The site on this L,D-transpeptidase from Actinomycetospora posed a mixed chemical problem. Its tryptophans and prolines offered nonpolar surface to bury, but the same site held carboxylates, hydroxyls and an arginine, groups that are costly to remove from water without supplying new partners. The binder was a nanobody (VHH). All structures and effects on binding described here came from computation, not from experiment.

Target sequence: MNGEDRPVRPRPGRWTARLGAVGTACAATLALGLGTASAQPTAAPAPATTPGTPCAATAKACLDLSGRTAWLTDGAGHVVAGPFAARGGTSRAPTPVGTFTVEKKVKNYWSKEFDAPMPNAVFFQPGIAFHEDSTRIPSNGCVHLSWSASQQFYNALKPGDPVQVVS

Starting nanobody: QVQLQESGGGLVQPGGSLRLSCAASGSLGSVSNVGWYRQAPGKQREPVAISFLDDTPMYAEPVKGRFTISRDNAQNKVYLQMNSLKPEDTAVYYCWLRDERLDEESWGQGTQVTVSS

Predicted structure:
Amino acid sequence: MNGEDRPVRPRPGRWTARLGAVGTACAATLALGLGTASAQPTAAPAPATTPGTPCAATAKACLDLSGRTAWLTDGAGHVVAGPFAARGGTSRAPTPVGTFTVEKKVKNYWSKEFDAPMPNAVFFQPGIAFHEDSTRIPSNGCVHLSWSASQQFYNALKPGDPVQVVS
Amino acid sequence: QVQLQESGGGLVQPGGSLRLSCAASGSLGSVSNVGWYRQAPGKQREPVAISFLDDTPMYAEPVKGRFTISRDNAQNKVYLQMNSLKPEDTAVYYCWLRDERLDEESWGQGTQVTVSS
């Protein structure tokens, strides 16, 4: 099955303005203390991430779409397995970004929609699963893993486990 | 790229049996997926049976219980035993594999199976 036949939309605008290009100038004002406890500017704390991944410590599966990389994590800030090569969808058939939960697992799923096998399928959205397939060719929204990686995902993940996908 | 060559196709009566064989020019020991597809006249090629390296084979619903895939990694062969054949099983059968190390697929030339009285 090949999902690449649909017309291609131009790429969306850039995202770089949000990422760390801003020089943070706030630190200098902290030097005038009289030993009082600093009243730091109160941004809500960013959720702790699992070191070595872009995902929150609560995730049990982490997918970096632009980095084409996935991990299994323990939900407590530790990488269990990975990095693995991973390949998501195209702009016409994207893998959704966000936080999801594992919905079901099917060891040998036969996709009627695509008339294709999806081995070691771990669903986290309707019609969207991690499964074994080429990690060099984009999908129709599913997440392709090698055989070994997909087997590890299938064995480690359970319905209800948090899955995080970042762009 | 691994080369694949099918054999064992032919003409058979309904209810009969055939055994397809596929010889690979390279090692199957590290091939994650190997199996059989078929293409009936005027239809798209469809998967029939897939053997995974260390897991239970997968079968298309119309062939479950009638077809059995097996692989012999020592001889680099894969087989499809087809029992209780029906006219709707008439197709060209293709051996197929996906080489995980190279992230490539290979297809055989195909072997004709015709089920007719």

Residues were numbered sequentially along each chain, without an antibody numbering scheme. In the starting model, the nanobody's CDR2 and neighbouring framework covered target Trp110, Pro117, Pro119 and Trp147, while CDR3 formed salt bridges with target Glu132 and Arg136. Each mutant was made from, and compared with, the best design so far, termed the incumbent.

F52Y, in CDR2, was likely a large improvement, and the mutant became the incumbent. Phe52 had rested against target Asn108, Pro119 and Trp147, and Tyr52 kept the latter two. Elsewhere, binder Arg98 moved its packing from target Asp133 to Ser134, and binder Asp103 lost a hydrogen bond to the backbone of target Arg136. A hydroxyl may suit the edge of a nonpolar patch, but no new hydrogen bond appeared, and the contacts did not explain so large a gain.

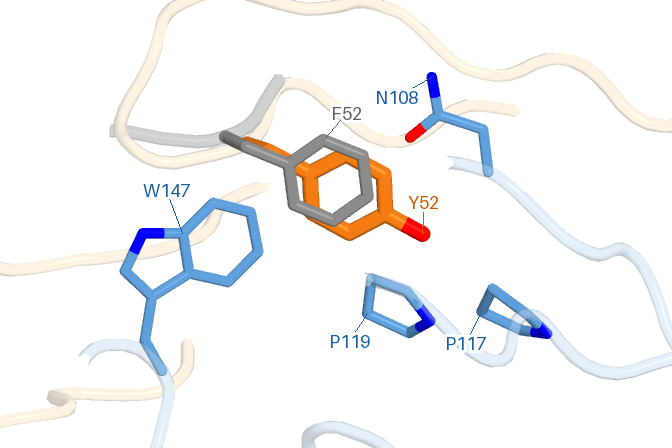
F52Y, with the old side chain in gray, the new one in orange, and target Asn108, Pro117, Pro119 and Trp147 in blue. Here and below, any dashes link polar atoms that lie close in one sampled model; a bond that most other predictions lack is treated as absent in the text.

The R98G mutant's engagement with the target likely faded sharply, and the change was discarded. Arg98, in CDR3, had formed salt bridges with target Glu132 and Asp133 and lain against Ser134. With glycine, the nanobody could not be placed reliably. The acidic pair probably needed its positive partner, although glycine may also have loosened the loop.

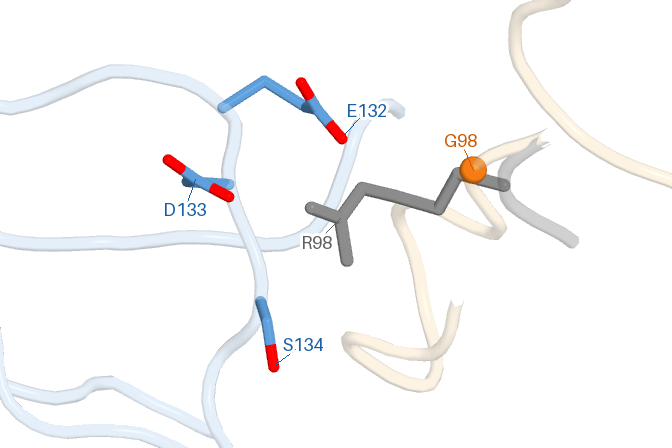
R98G, overlaid on the earlier design's pose, with target Glu132, Asp133 and Ser134.

Predicted engagement by the Y59P mutant waned, so Tyr59 stayed. This CDR2 residue had only grazed target Trp110, and proline made no lasting contact. The nanobody shifted, however, and its Pro47, Ile50 and Met58 all lost touch with target Pro117, although its Glu100 gained contact with target Ser146. Proline, which restricts the backbone and lacks an amide hydrogen, may have distorted the segment supporting that patch.

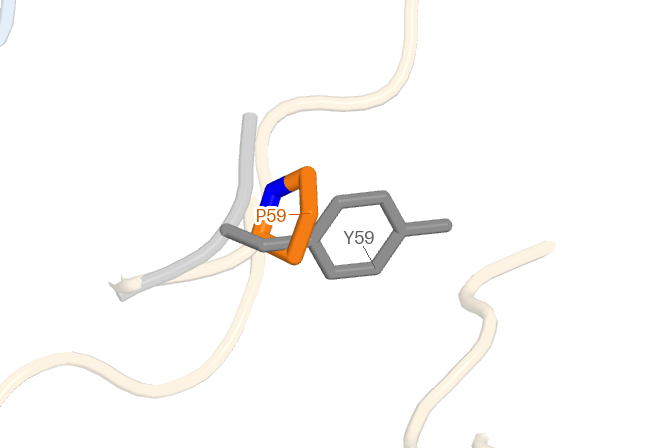
Y59P, with the earlier binder overlaid on the new pose.

Introducing N33H into CDR1 lowered the predicted affinity, and the incumbent stood. Asn33 had lightly brushed target Glu132 and Trp147, whereas His33 pressed against Glu132 and hydrogen-bonded to it. These apparently better contacts did not account for the decline; the ring may have carried a cost in crowding or desolvation.

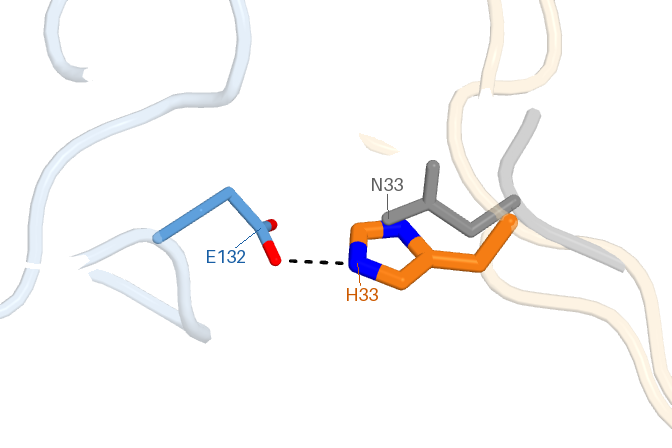
N33H beside target Glu132, with the earlier binder overlaid on the new pose.

The computed affinity conferred by L53F trailed that of the incumbent by a wide margin, and the change was dropped. Leu53, in CDR2, had leaned on target Trp147, but the phenylalanine mutant yielded no trustworthy arrangement of the complex. The space beside that indole was perhaps too tight for a larger side chain.

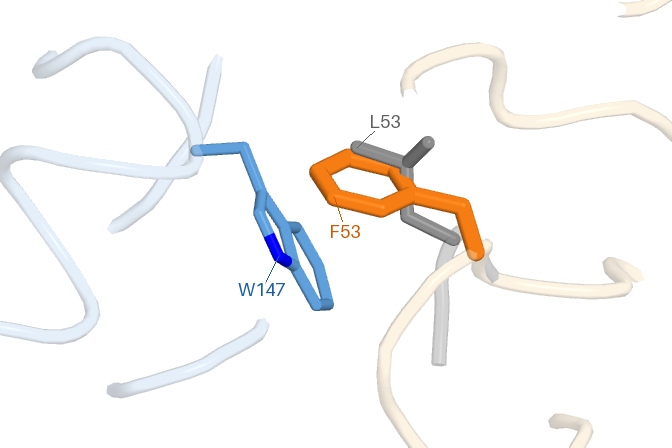
L53F, overlaid on the earlier design's pose, with target Trp147.

M58Y was likely a severe setback and was not kept. Met58, in CDR2, had nestled among target Asn108, Tyr109, Trp110 and Pro117, and with tyrosine no dependable binding mode emerged. A flexible thioether chain could presumably follow this uneven surface in a way that a flat, rigid ring could not.

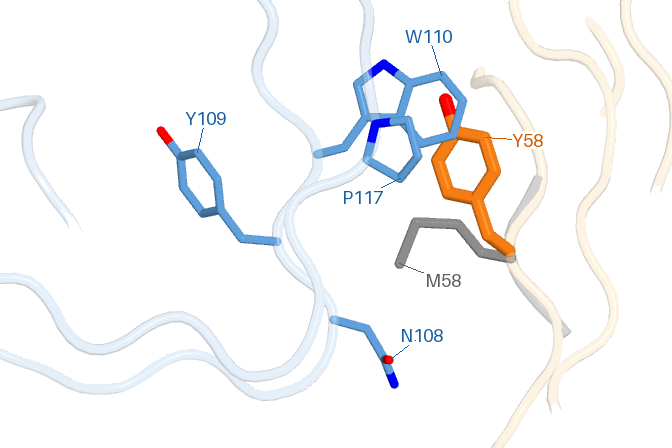
M58Y, overlaid on the earlier design's pose, with target Asn108, Tyr109, Trp110 and Pro117.

The L53P mutant's engagement likely intensified, making it the new incumbent. Pro53 met target Trp147 as leucine had. Binder Met58, Arg98 and Glu100 gained packing against target Pro119, Asp133 and Ser146, respectively, while binder Pro47 left target Asp115 and Glu100 lost its hydrogen bond to the Trp147 backbone. Together with the phenylalanine result, this suggested that position 53 suited a compact residue, and proline may also have steadied the CDR2 turn.

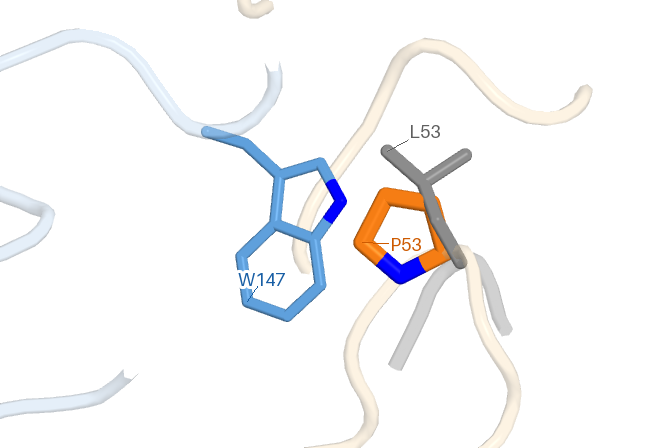
L53P beside target Trp147.

Modelled engagement by the D54W mutant waned greatly, and Asp54 was retained. This CDR2 aspartate had lain against target Trp147, whereas tryptophan found no stable partner. The nanobody moved, and the backbone of its Leu102 lost a hydrogen bond to target Arg136. Bulk near Trp147 again seemed poorly accommodated, with effects reaching CDR3.

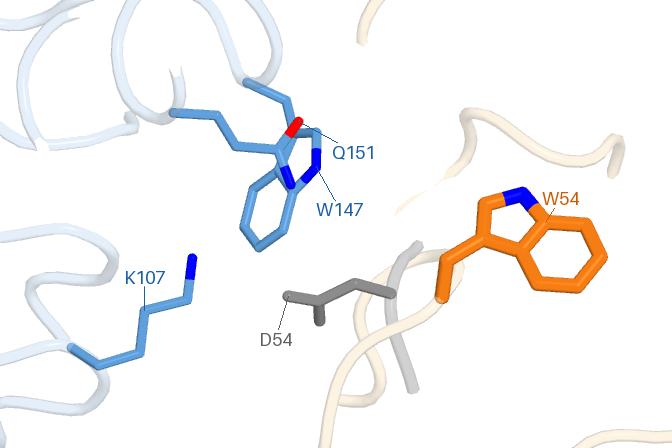
D54W with target Lys107, Trp147 and Gln151.

Introducing E100Q into CDR3 kept the predicted affinity about the same, so the incumbent remained. Glu100 had contacted target Ser146 and Trp147 and hydrogen-bonded to both the side chain and backbone of Ser148. Gln100 stayed against Trp147 but bonded instead to its backbone and to target Glu132, a switch open to an amide that can donate hydrogen bonds. The two arrangements were apparently of similar worth.

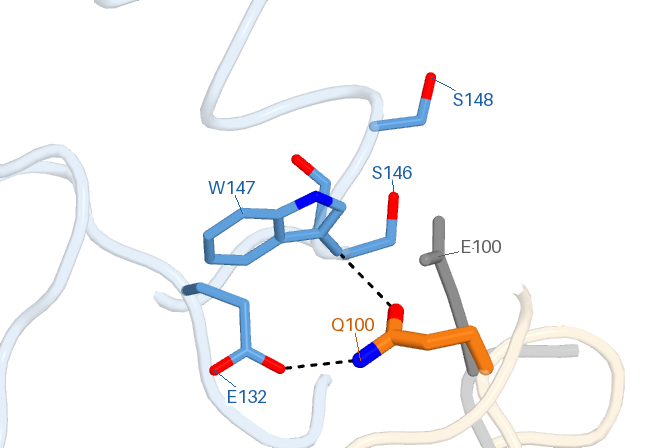
E100Q with target Glu132, Ser146, Trp147 and Ser148.

Y59F was likely a wash and was not carried forward. Phenylalanine skimmed target Trp110 just as tyrosine had, suggesting that the hydroxyl contributed little and that the earlier proline penalty had arisen from the backbone.

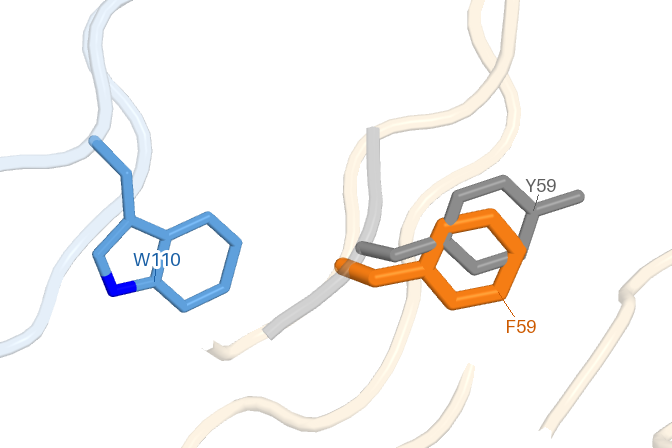
Y59F beside target Trp110.

The M58F mutant's engagement likely faded, and methionine stayed. Met58 had by then reached target Asn108, Tyr109, Trp110, Pro117 and Pro119, whereas Phe58 held only Trp110 and Pro117 in a displaced complex. Since both aromatic replacements fared worse, tyrosine's hydroxyl was probably not the whole problem, and ring shape seemed to matter too.

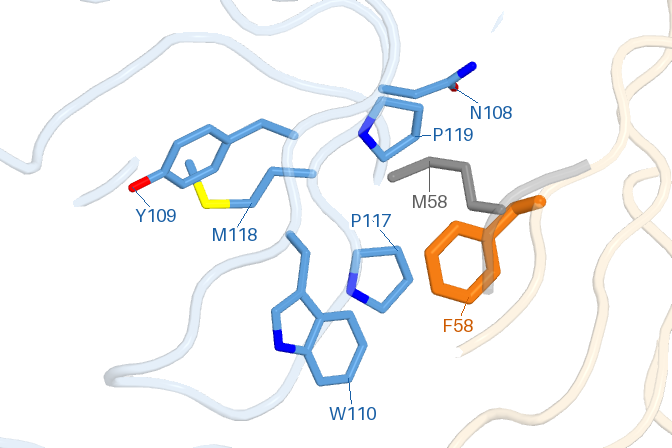
M58F with target Asn108, Tyr109, Trp110, Pro117, Met118 and Pro119.

Engagement by the D103F mutant weakened in the prediction, and the change was set aside. Asp103, in CDR3, had hydrogen-bonded to target Ser134 and Thr135 and to the backbone of Thr135 and Arg136. Phe103 lay against Arg136 and bonded to it only through its own backbone. Binder Leu102 also lost its bond to Arg136, and binder Glu100 its packing against target Trp147. Nonpolar contact appeared a poor substitute for a carboxylate that could accept hydrogen bonds from this loop.

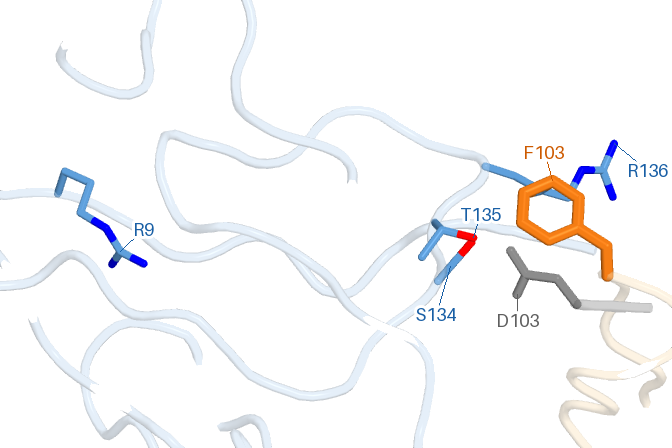
D103F with target Arg9, Ser134, Thr135 and Arg136.

Introducing L102F left the expected affinity essentially unchanged, and leucine was kept. Both residues at this CDR3 position bonded to target Arg136 through the binder's main chain, which plausibly explained why the side chain mattered little.

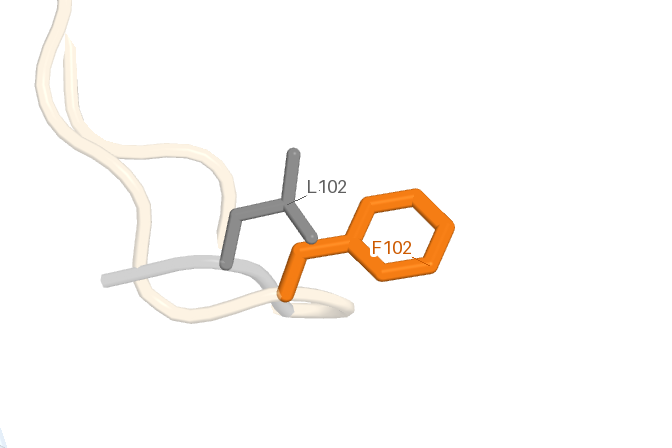
L102F in close-up.

The predicted affinity conferred by P57T and E100Q together exceeded that of the incumbent, and both changes were adopted. Neither proline nor threonine at CDR2 position 57 touched the target consistently. Gln100 again exchanged contacts with target Ser146 and Ser148 for hydrogen bonds to Glu132 and the Trp147 backbone. In addition, binder Pro47 regained target Asp115, and binder Asp54 formed a hydrogen bond to target Gln151. Because E100Q alone had been neutral in the same background, P57T appeared necessary for the gain, perhaps by relaxing CDR2. Whether it would have sufficed alone was not tested.

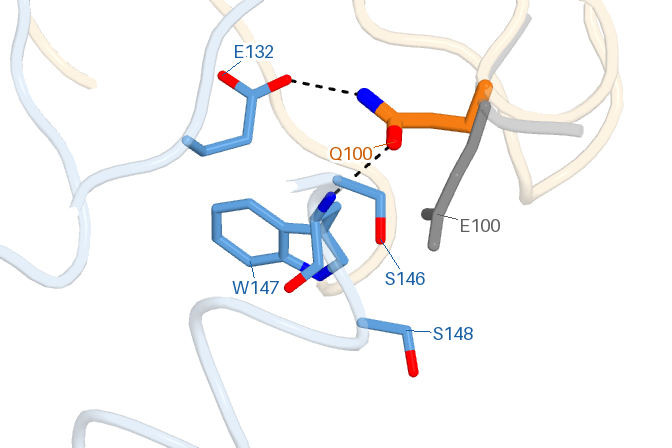
E100Q in the double mutant, with target Glu132, Ser146, Trp147 and Ser148.

Y59H likely made little difference and was not adopted. Histidine, like tyrosine, made only glancing contact with target Trp110, and a new contact between binder Ile50 and target Pro117 brought no evident benefit. The position thus appeared indifferent among the aromatic rings tried.

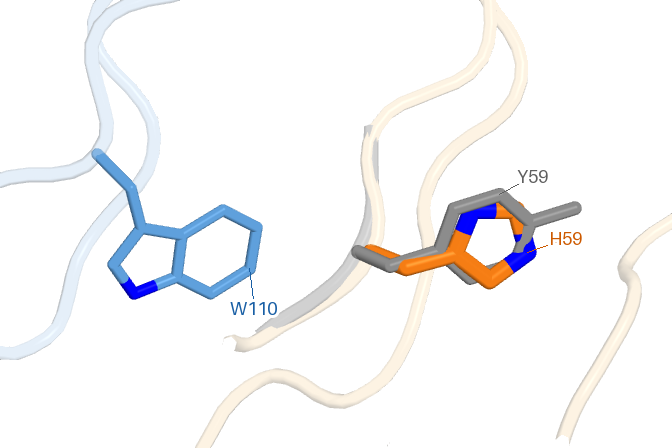
Y59H beside target Trp110.

The best design overall carried F52Y, L53P, P57T and E100Q. It was predicted to bind far better than the starting nanobody, and its interface was modelled with confidence.

Final nanobody: QVQLQESGGGLVQPGGSLRLSCAASGSLGSVSNVGWYRQAPGKQREPVAISYPDDTTMYAEPVKGRFTISRDNAQNKVYLQMNSLKPEDTAVYYCWLRDQRLDEESWGQGTQVTVSS

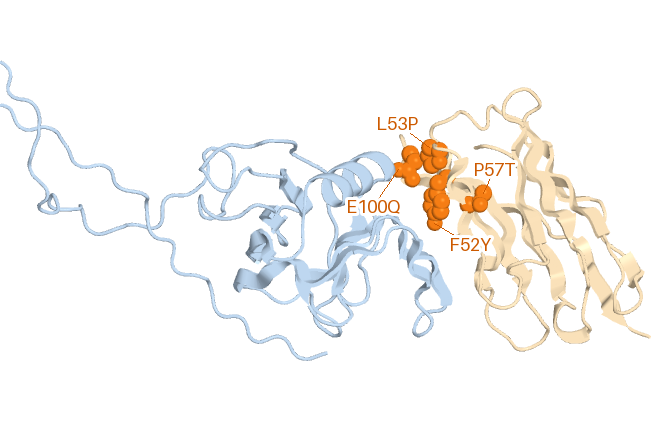
The whole final complex, with the target in pale blue, the binder in pale orange and the side chains that differ from the start as orange spheres.

On the target's nonpolar surface, the predictions favored a close fit over added bulk. Binder Tyr52 covered target Pro119 and Trp147, compact Pro53 and Asp54 sat beside the same tryptophan, and flexible Met58 spread across the patch around target Trp110 and Pro117, flanked by framework Pro47 and Ala60. On the polar surface, they favored matched partners: a cation at binder position 98 for target Glu132 and Asp133, and a small hydrogen-bond acceptor at position 103 for the target's Ser134 to Arg136 loop. Binder Gln100 was favored in combination with Thr57, while positions 59 and 102 tolerated the aromatic replacements tried. The changes to avoid, by these predictions, were aromatic residues at binder positions 53, 54, 58 and 103, histidine at 33, proline at 59 and glycine at 98.